Biochemist: A phenylalanine on one strand of the target sits between a leucine and an arginine-bearing helix. What protein is this, and what faces it?

Structural biologist: The target is a betaproteobacterial molybdopterin synthase sulfur carrier subunit, faced by an antibody Fv. All structures and binding effects here come from calculation rather than experiment.

Biochemist: The target reads: MKIRILFFASLREQLGTGAEEIELPADVATVSALRAHLKARGGAYAKAFADKSLVRIAVNQEMVSPADAVKQGDEVAFFPPVTGG

The starting Fv reads: VH: EVQLQESGPSLVKPSQTLSLTCSVTGDTNHILILSWIRKFPGNKLEYMGYIFNPEPDEYHPSLKSRISITRDTSKNQYYLQLNSVTTEDTATYYCASGTPYVWGAGTTVTVSS VL: DIVLTQSPATLSVTPGDSVSLSCRASQSIGSYLHWYQQKSHESPRLLIKYASTLESGIPSRFSGSGSGTDFTLSINSVETEDFGMYFCQQWYPTLWTFGGGTKLEIK

Co-folded model of the target and the binder:
């Protein structure tokens, strides 16, 4: 399964990239599984996607829940937590 | 469905600050990213920058020192401020939502003495 | 900066002709390229996202292809409503840039 990832704001800087096309195993088919897949890379990804992190996720321009599906060709955007201003 | 409309002055003098407002109506639950784009005479498009939560995330490098993008969530309004304008800032200015999938109607700003 | 070069600058055709518009990137951008149409006195309209995915509500006579540095927008059997400006736009890995546009006009 191939998807297109976008990383915004401080996530882009923390991860060192703003965009990635990724091939996922067939069993990585939900938002929560995708987040865990990225976290498992370690390093900056483990820190950015730590369980306590309030990273926001959109699929095809719509905010999603952890159980929502990710499908072939989807755009998945990751946004950092809201800062206090 | 989201509707976007730009408003502000049509004429600004050199060295002044250009200030524009983007008013958003319709289904605003899906506005994650609000961008400003401008079209110069001769049909050249320039992506100016975007905001997705109170902080601007990315500006065009040539504008970085004089641009500000902000919002007021209580009014569903987004703002562009461009300082120290010159005649080369004459353009049609658009706000757009998404990456960017929906565009406003555009507002033409002339910078002239 | 990633530069997008569109060619030709102007394309004159008769309705019913099929056409292809070129967009070339100064470095590889994967499939992170969108195509927009802008008719006279209108705002830009998204046609194709991610090189080849047709946006909902866009006629099937429009199609996109390519990846990396070379991209093509195709219009099969041009209709009178299709005349106007066409822009490509990229996001990879940072701030979006636009091509210079191709004007599609009646012969």
């Amino acid at each position: 399964m191939k998807i297109r990832i976008l990383f915004f704001a401080s996530l882009r800087e923390q991860l060192g990239t703003g965009a990635e096309e990724i091939e996922l195993p067939a069993d990585v088919a939900t938002v929560s599984a995708l987040r865990a897949h990225l976290k498992a890379r370690g390093g900056a990804y483990a820190k950015a996607f730590a369980d306590k992190s309030l990273v926001r996720i959109a699929v095809n321009q719509e905010m999603v829940s952890p159980a929502d599906a990710v499908k072939q060709g989807d755009e998945v955007a990751f946004f950092p937590p809201v800062t206090g201003g | 469905e989201v509707q976007l409309q730009e408003s502000g002055p049509s004429l600004v003098k050199p060295s002044q600050t250009l200030s524009l407002t983007c008013s958003v109506t319709g289904d605003t639950n899906h506005i994650l990213i609000l961008s400003w784009i401008r079209k110069f005479p001769g049909n050249k498009l320039e992506y100016m920058g975007y905001i997705f939560n109170p902080e601007p995330d990315e500006y065009h490098p040539s504008l970085k020192s004089r641009i500000s993008i902000t919002r007021d969530t209580s009014k569903n309004q987004y703002y562009l401020q461009l300082n120290s304008v010159t005649t080369e800032d004459t353009a049609t200015y658009y706000c757009a939502s998404g990456t960017p999938y929906v565009w406003g109607a555009g507002t033409t700003v002339t910078v002239s003495s | 900066d990633i530069v997008l070069t569109q060619s030709p600058a102007t394309l004159s055709v008769t309705p019913g002709d099929s056409v292809s518009l070129s967009c070339r990137a100064s470095q590889s951008i994967g499939s992170y390229l969108h195509w927009y149409q802008q008719k006279s006195h209108e705002s830009p309209r998204l046609l194709i996202k991610y090189a080849s995915t047709l946006e909902s509500g866009i006629p099937s006579r429009f199609s996109g292809s390519g990846s990396g540095t070379d991209f093509t927008l195709s219009i099969n059997s041009v209709e009178t409503e299709d005349f106007g400006m066409y822009f490509c736009q990229q996001w990879y890995p940072t701030l979006w840039t636009f091509g210079g546009g191709t004007k599609l006009e009646i012969k």

Numbering is sequential along each chain. HC and LC mark the antibody's heavy and light chains, and unprefixed residues are the target's. What does HC L32F + LC Y50R do?

Structural biologist: Predicted affinity decreases sharply. HC Leu32 originally rests on Phe79, while LC Tyr50 lies against Arg4 and hydrogen-bonds to Glu75. The variant cannot be placed reliably. An arginine beside Arg4 may be repelled, but either substitution could be responsible.

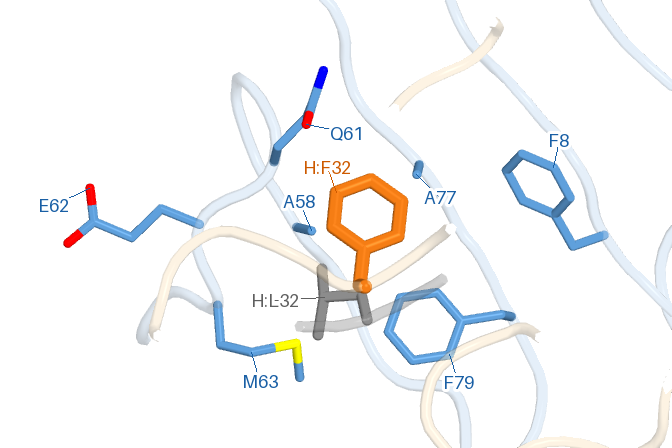
HC L32F is shown near Phe8, Gln61 and Phe79, with the old side chain gray, the new one orange and target residues blue. Here and below, any dashes link polar atoms that lie close in one sampled model; the text goes by what most predictions agree on, which may be fewer bonds.

Biochemist: And HC G98D + LC W91R?

Structural biologist: It underperforms badly in silico, with no dependable binding mode. HC Gly98 only grazes Gln61, but LC Trp91 covers Leu6 and Phe8, a greasy patch that probably suits a charge poorly.

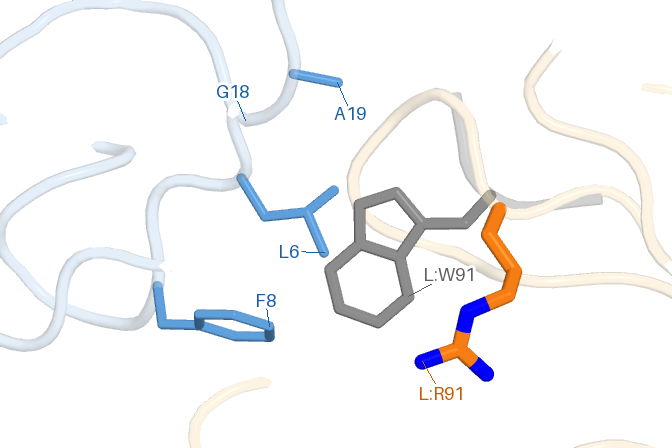
LC W91R, laid onto the earlier design's pose, is shown near Leu6 and Phe8.

Biochemist: What about HC N53E + HC T99H + LC Y32H?

Structural biologist: The predicted effect is strongly negative, and the pose is uncertain. Both HC positions have little or no target contact. LC Tyr32, however, spans Arg4, Leu6, Ala19 and Glu21 and hydrogen-bonds to the backbone of Ile5 and Glu20. A smaller, more polar histidine may cover that surface less well.

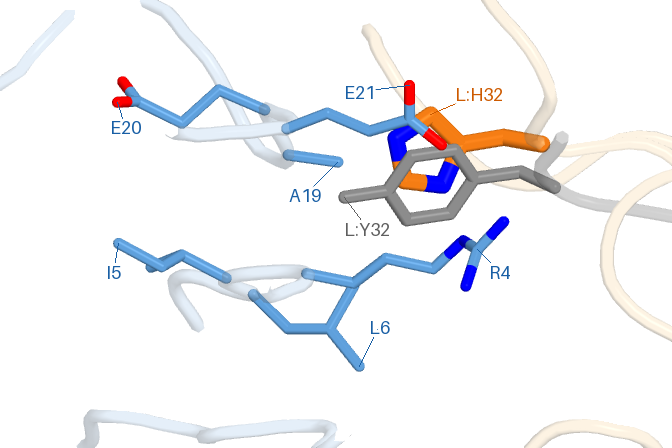
LC Y32H is shown with Arg4, Leu6, Ala19 and Glu21.

Biochemist: How does HC F52I + HC E55V + LC Y32F fare?

Structural biologist: It is expected to be a stronger binder and becomes the incumbent. LC Phe32 gives up the backbone hydrogen bonds but lies across Arg4, Ala19, Glu20 and Glu21, suggesting the hydroxyl is dispensable. HC Ile52 meets Phe8 and Phe79, where the phenylalanine meets Ala9 and Phe79. HC position 55 stays clear of the target, and LC Trp91 loses Phe8. No single substitution can claim the gain.

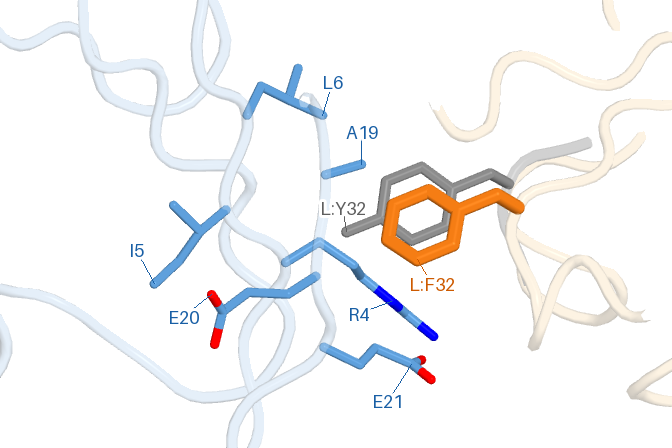
LC Y32F is shown with Arg4, Ala19, Glu20 and Glu21.

Biochemist: On that background, HC E58M + HC Y101R?

Structural biologist: Predicted affinity increases, so both are kept. HC Met58 only brushes Arg12, replacing the glutamate's salt bridge, and HC Arg101 drops the tyrosine's contacts with Gln61 and Glu75. HC Tyr50 also loses its hydrogen bond to Arg12. In return, LC Phe32 reaches Leu6 and LC Trp91 hydrogen-bonds to Glu75. These contacts do not readily explain the improvement.

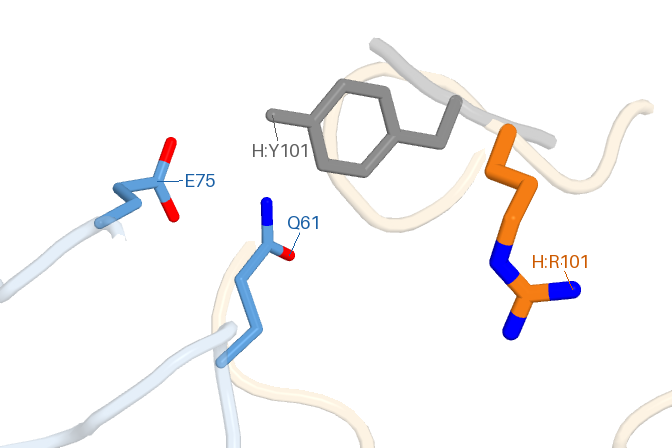
HC Y101R is shown with Gln61 and Glu75.

Biochemist: What comes of HC N53I + HC D57Y?

Structural biologist: Predicted affinity is much lower. HC Asp57 forms a salt bridge with Arg12 and a hydrogen bond to the Ala9 backbone, and tyrosine keeps neither, plausibly for want of a compact carboxylate. The backbone hydrogen bond from HC position 53 to Arg56 also goes, as does HC Ile33's contact with Phe8.

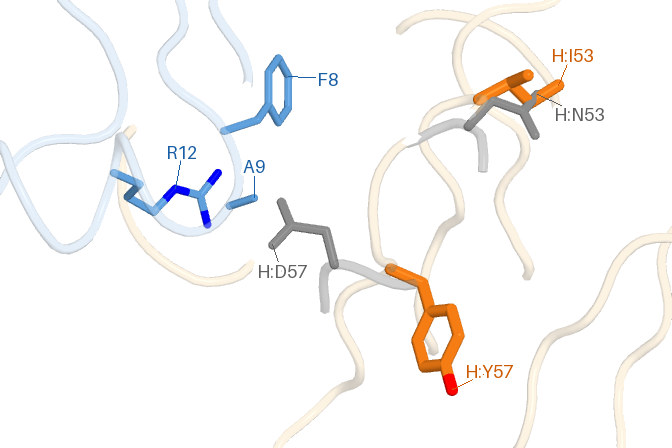
HC D57Y and HC N53I are shown with Phe8, Ala9 and Arg12.

Biochemist: And HC P54E + LC W91D + LC L95E?

Structural biologist: This variant is expected to be a weaker binder. LC Asp91 loses the tryptophan's hold on Leu6 and Glu75, perhaps because an acid suits neither a hydrocarbon nor another acid. HC Glu54 touches Val82 as the proline does, and LC position 95 remains out of contact. HC Tyr50 and LC Thr94 gain contacts with Arg12, apparently without compensating.

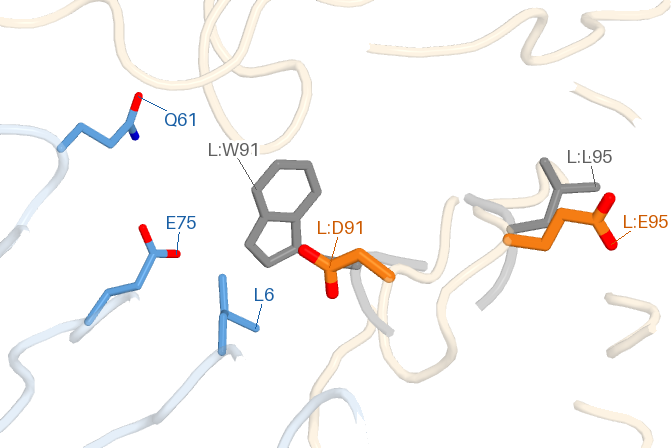
LC W91D and LC L95E are shown with Leu6, Gln61 and Glu75.

Biochemist: What does LC W91L do alone?

Structural biologist: It outperforms the incumbent in silico and replaces it. Leucine keeps the Leu6 contact while giving up the hydrogen bond to Glu75. I infer that a nonpolar fit against Leu6 matters more here than that bond or a large ring.

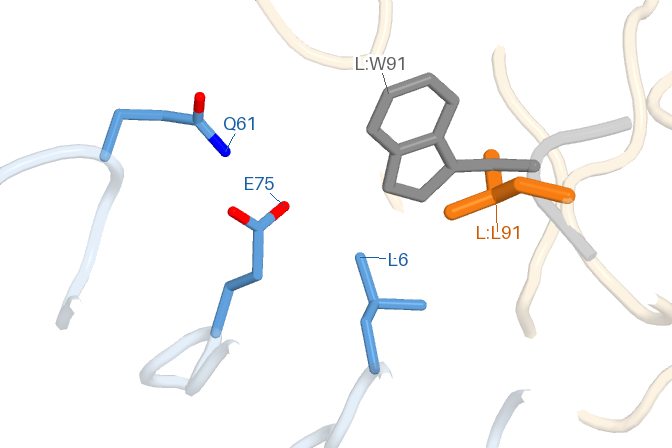
LC W91L is shown with Leu6, Gln61 and Glu75.

Biochemist: How about HC D57T + LC F32N?

Structural biologist: Predicted affinity falls steeply, and no trustworthy pose emerges. Threonine lacks the charge HC Asp57 offers Arg12, and asparagine lacks the broad face LC Phe32 lays over Arg4, Leu6 and Ala19 through Glu21. Either loss might suffice.

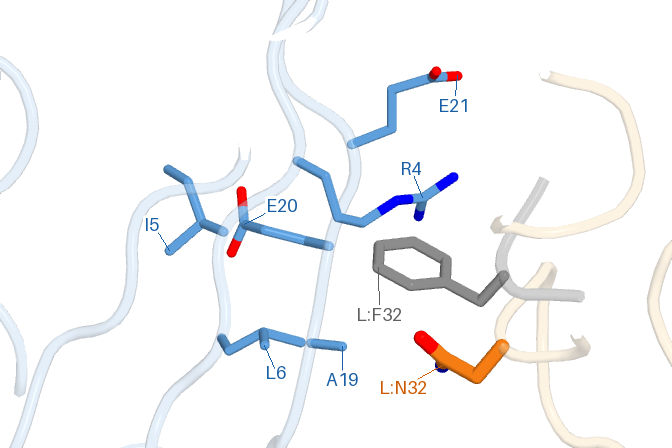
LC F32N is shown with Arg4, Leu6, Ala19 and Glu21.

Biochemist: And HC D57N + LC S31W + LC Y50L?

Structural biologist: It is expected to be a far weaker binder, and its placement is unresolved. Asparagine preserves the shape of HC Asp57 but cannot form its salt bridge. Tryptophan may crowd the spot where LC Ser31 hydrogen-bonds to Arg4 and Glu21, and leucine cannot make LC Tyr50's bond to Glu75. Their shares cannot be separated.

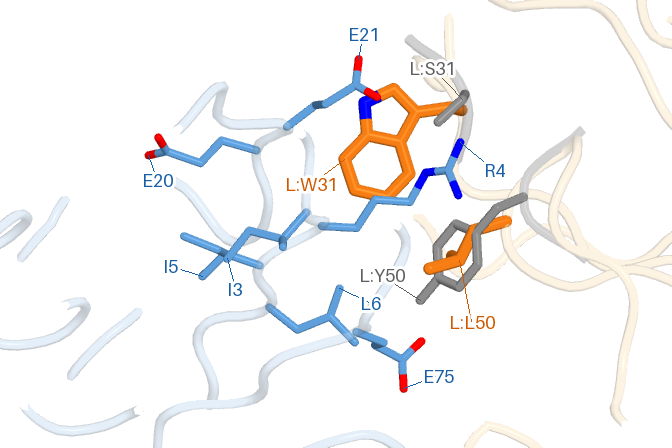
LC S31W and LC Y50L are shown with Arg4, Glu21 and Glu75.

Biochemist: What about LC Y50Q by itself?

Structural biologist: The predicted effect is large and negative. Glutamine still touches Arg4 and hydrogen-bonds to Glu75, but loses the ring's packing against Glu75, so the hydrogen bond alone seems insufficient. Elsewhere, HC Pro54 leaves Val82, while HC Ile33 gains Phe79 and LC Pro93 gains Ala19.

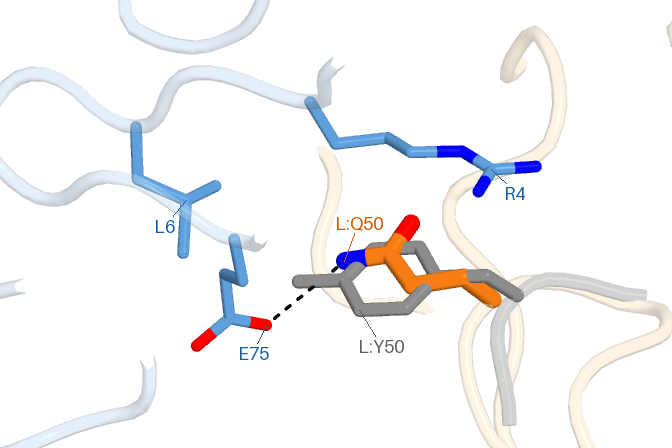
LC Y50Q is shown with Arg4, Leu6 and Glu75.

Biochemist: How does HC L32Y + HC I33T compare?

Structural biologist: It underperforms in silico. HC Tyr32 extends beyond leucine's Phe79 contact to Phe8, Ala58, Gln61 and Ala77, and hydrogen-bonds to Glu75. HC Thr99 also gains a bond to Gln61. But HC Thr33 loses isoleucine's contact with Phe8. That loss, or the cost of burying tyrosine's hydroxyl, may outweigh the additions.

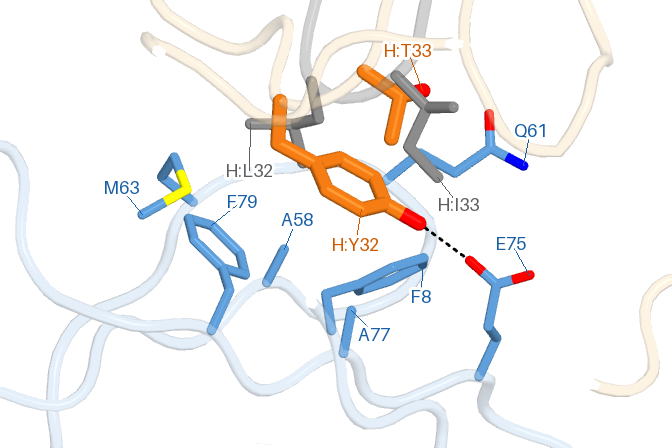
HC L32Y and HC I33T are shown with Phe8, Gln61, Glu75 and Phe79.

Biochemist: And HC P54S + LC P93S?

Structural biologist: Predicted affinity is higher, making this the incumbent. Neither serine holds a steady target contact, and HC Pro54's contact with Val82 is lost. Their neighbours change, though: HC Asn53 trades its backbone bond to Arg56 for contact with Phe79, and LC Thr94 hydrogen-bonds to Arg12. Removing the rigid prolines may let these loops settle differently.

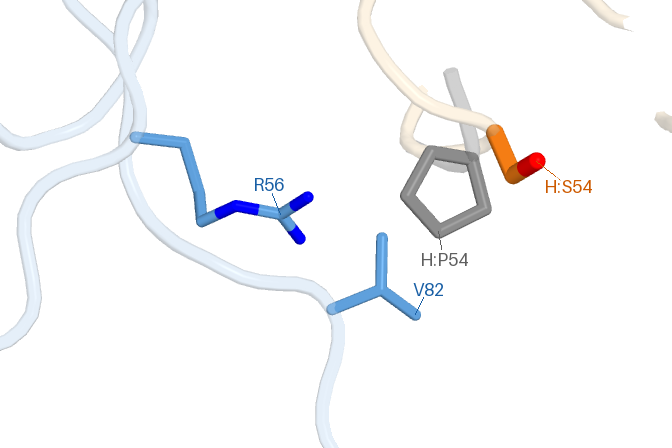
HC P54S is shown with Arg56 and Val82.

Biochemist: What happens with HC N53L + LC F32K?

Structural biologist: Predicted affinity decreases greatly, and the variant finds no convincing pose. HC Asn53 sits against Phe79 and Val82, where leucine might fit differently. Lysine replaces the broad ring of LC Phe32 with a flexible positive chain beside Arg4 and Leu6, a plausible but unisolated cause.

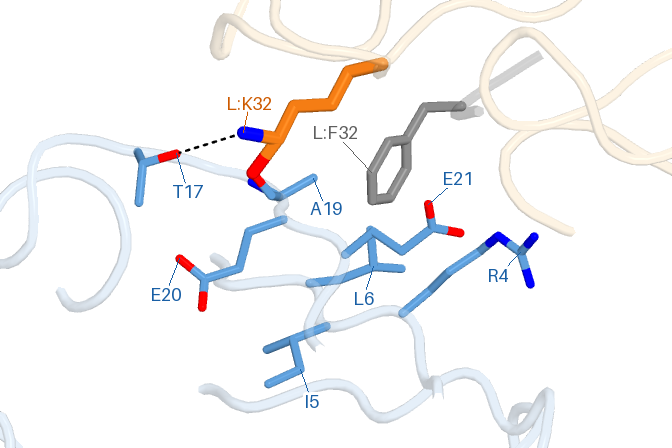
LC F32K is shown with Arg4, Leu6, Ala19 and Glu21.

Biochemist: And HC I52F + HC D57R + LC L91I?

Structural biologist: It heavily underperforms in silico. HC Phe52 retains Phe8 and Phe79, and LC Ile91 retains Leu6. HC Arg57 loses the aspartate's contacts with Ala9 and Arg12, so charge reversal is the likeliest explanation. HC Leu32 and HC Asn53 also leave Phe79, and LC Thr94's bond to Arg12 gives way to one from the LC Ser93 backbone.

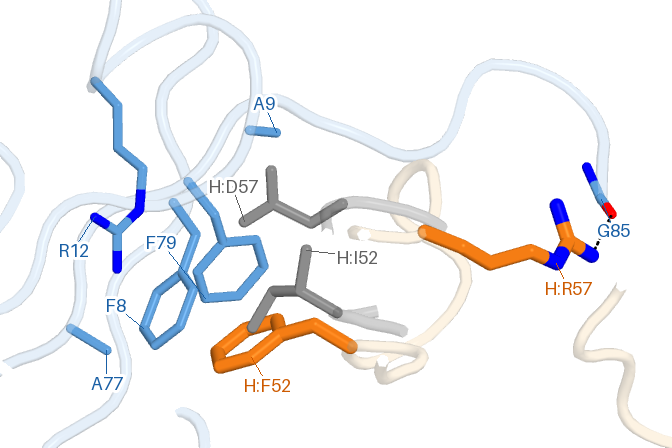
HC I52F and HC D57R are shown with Phe8, Ala9, Arg12 and Phe79.

Biochemist: Which design comes out best overall?

Structural biologist: The one carrying HC F52I + P54S + E55V + E58M + Y101R and LC Y32F + W91L + P93S. Its interface is confidently modelled, and its predicted affinity is far higher than the starting design's.

Its sequence is: VH: EVQLQESGPSLVKPSQTLSLTCSVTGDTNHILILSWIRKFPGNKLEYMGYIINSVPDMYHPSLKSRISITRDTSKNQYYLQLNSVTTEDTATYYCASGTPRVWGAGTTVTVSS VL: DIVLTQSPATLSVTPGDSVSLSCRASQSIGSFLHWYQQKSHESPRLLIKYASTLESGIPSRFSGSGSGTDFTLSINSVETEDFGMYFCQQLYSTLWTFGGGTKLEIK

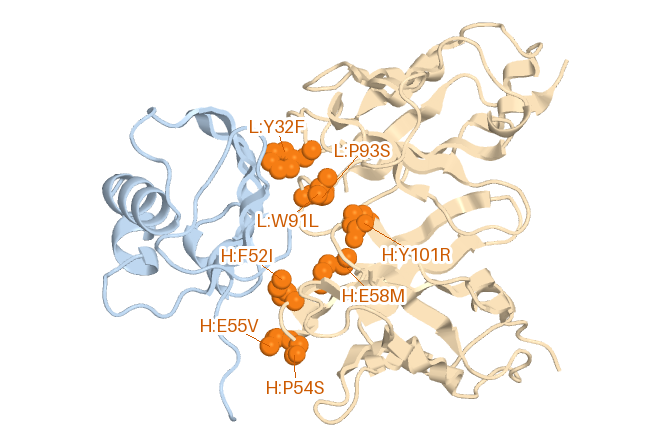
The whole final complex is shown with the target pale blue, the binder pale orange and side chains that differ from the start as orange spheres.

Biochemist: So what does this target want from a binder?

Structural biologist: The predictions favor nonpolar cover for Leu6, Phe8 and Phe79, supplied by LC Leu91, HC Leu32, HC Ile33 and HC Ile52, with HC Tyr50 and LC Trp96 also meeting Phe8. Beside Arg4 they favor aromatic rings: phenylalanine at LC 32 and tyrosine at LC 50, which also bonds to Glu75. Small polar partners complete the interface, with HC Asp57 and LC Thr94 holding Arg12 and LC Ser31 bridging Arg4 and Glu21.

They disfavor charge at LC 91, polar replacements for the ring at LC 32 and loss of the acid at HC 57, although those changes only appear alongside others. The isolated evidence favors leucine over tryptophan at LC 91 and tyrosine over glutamine at LC 50.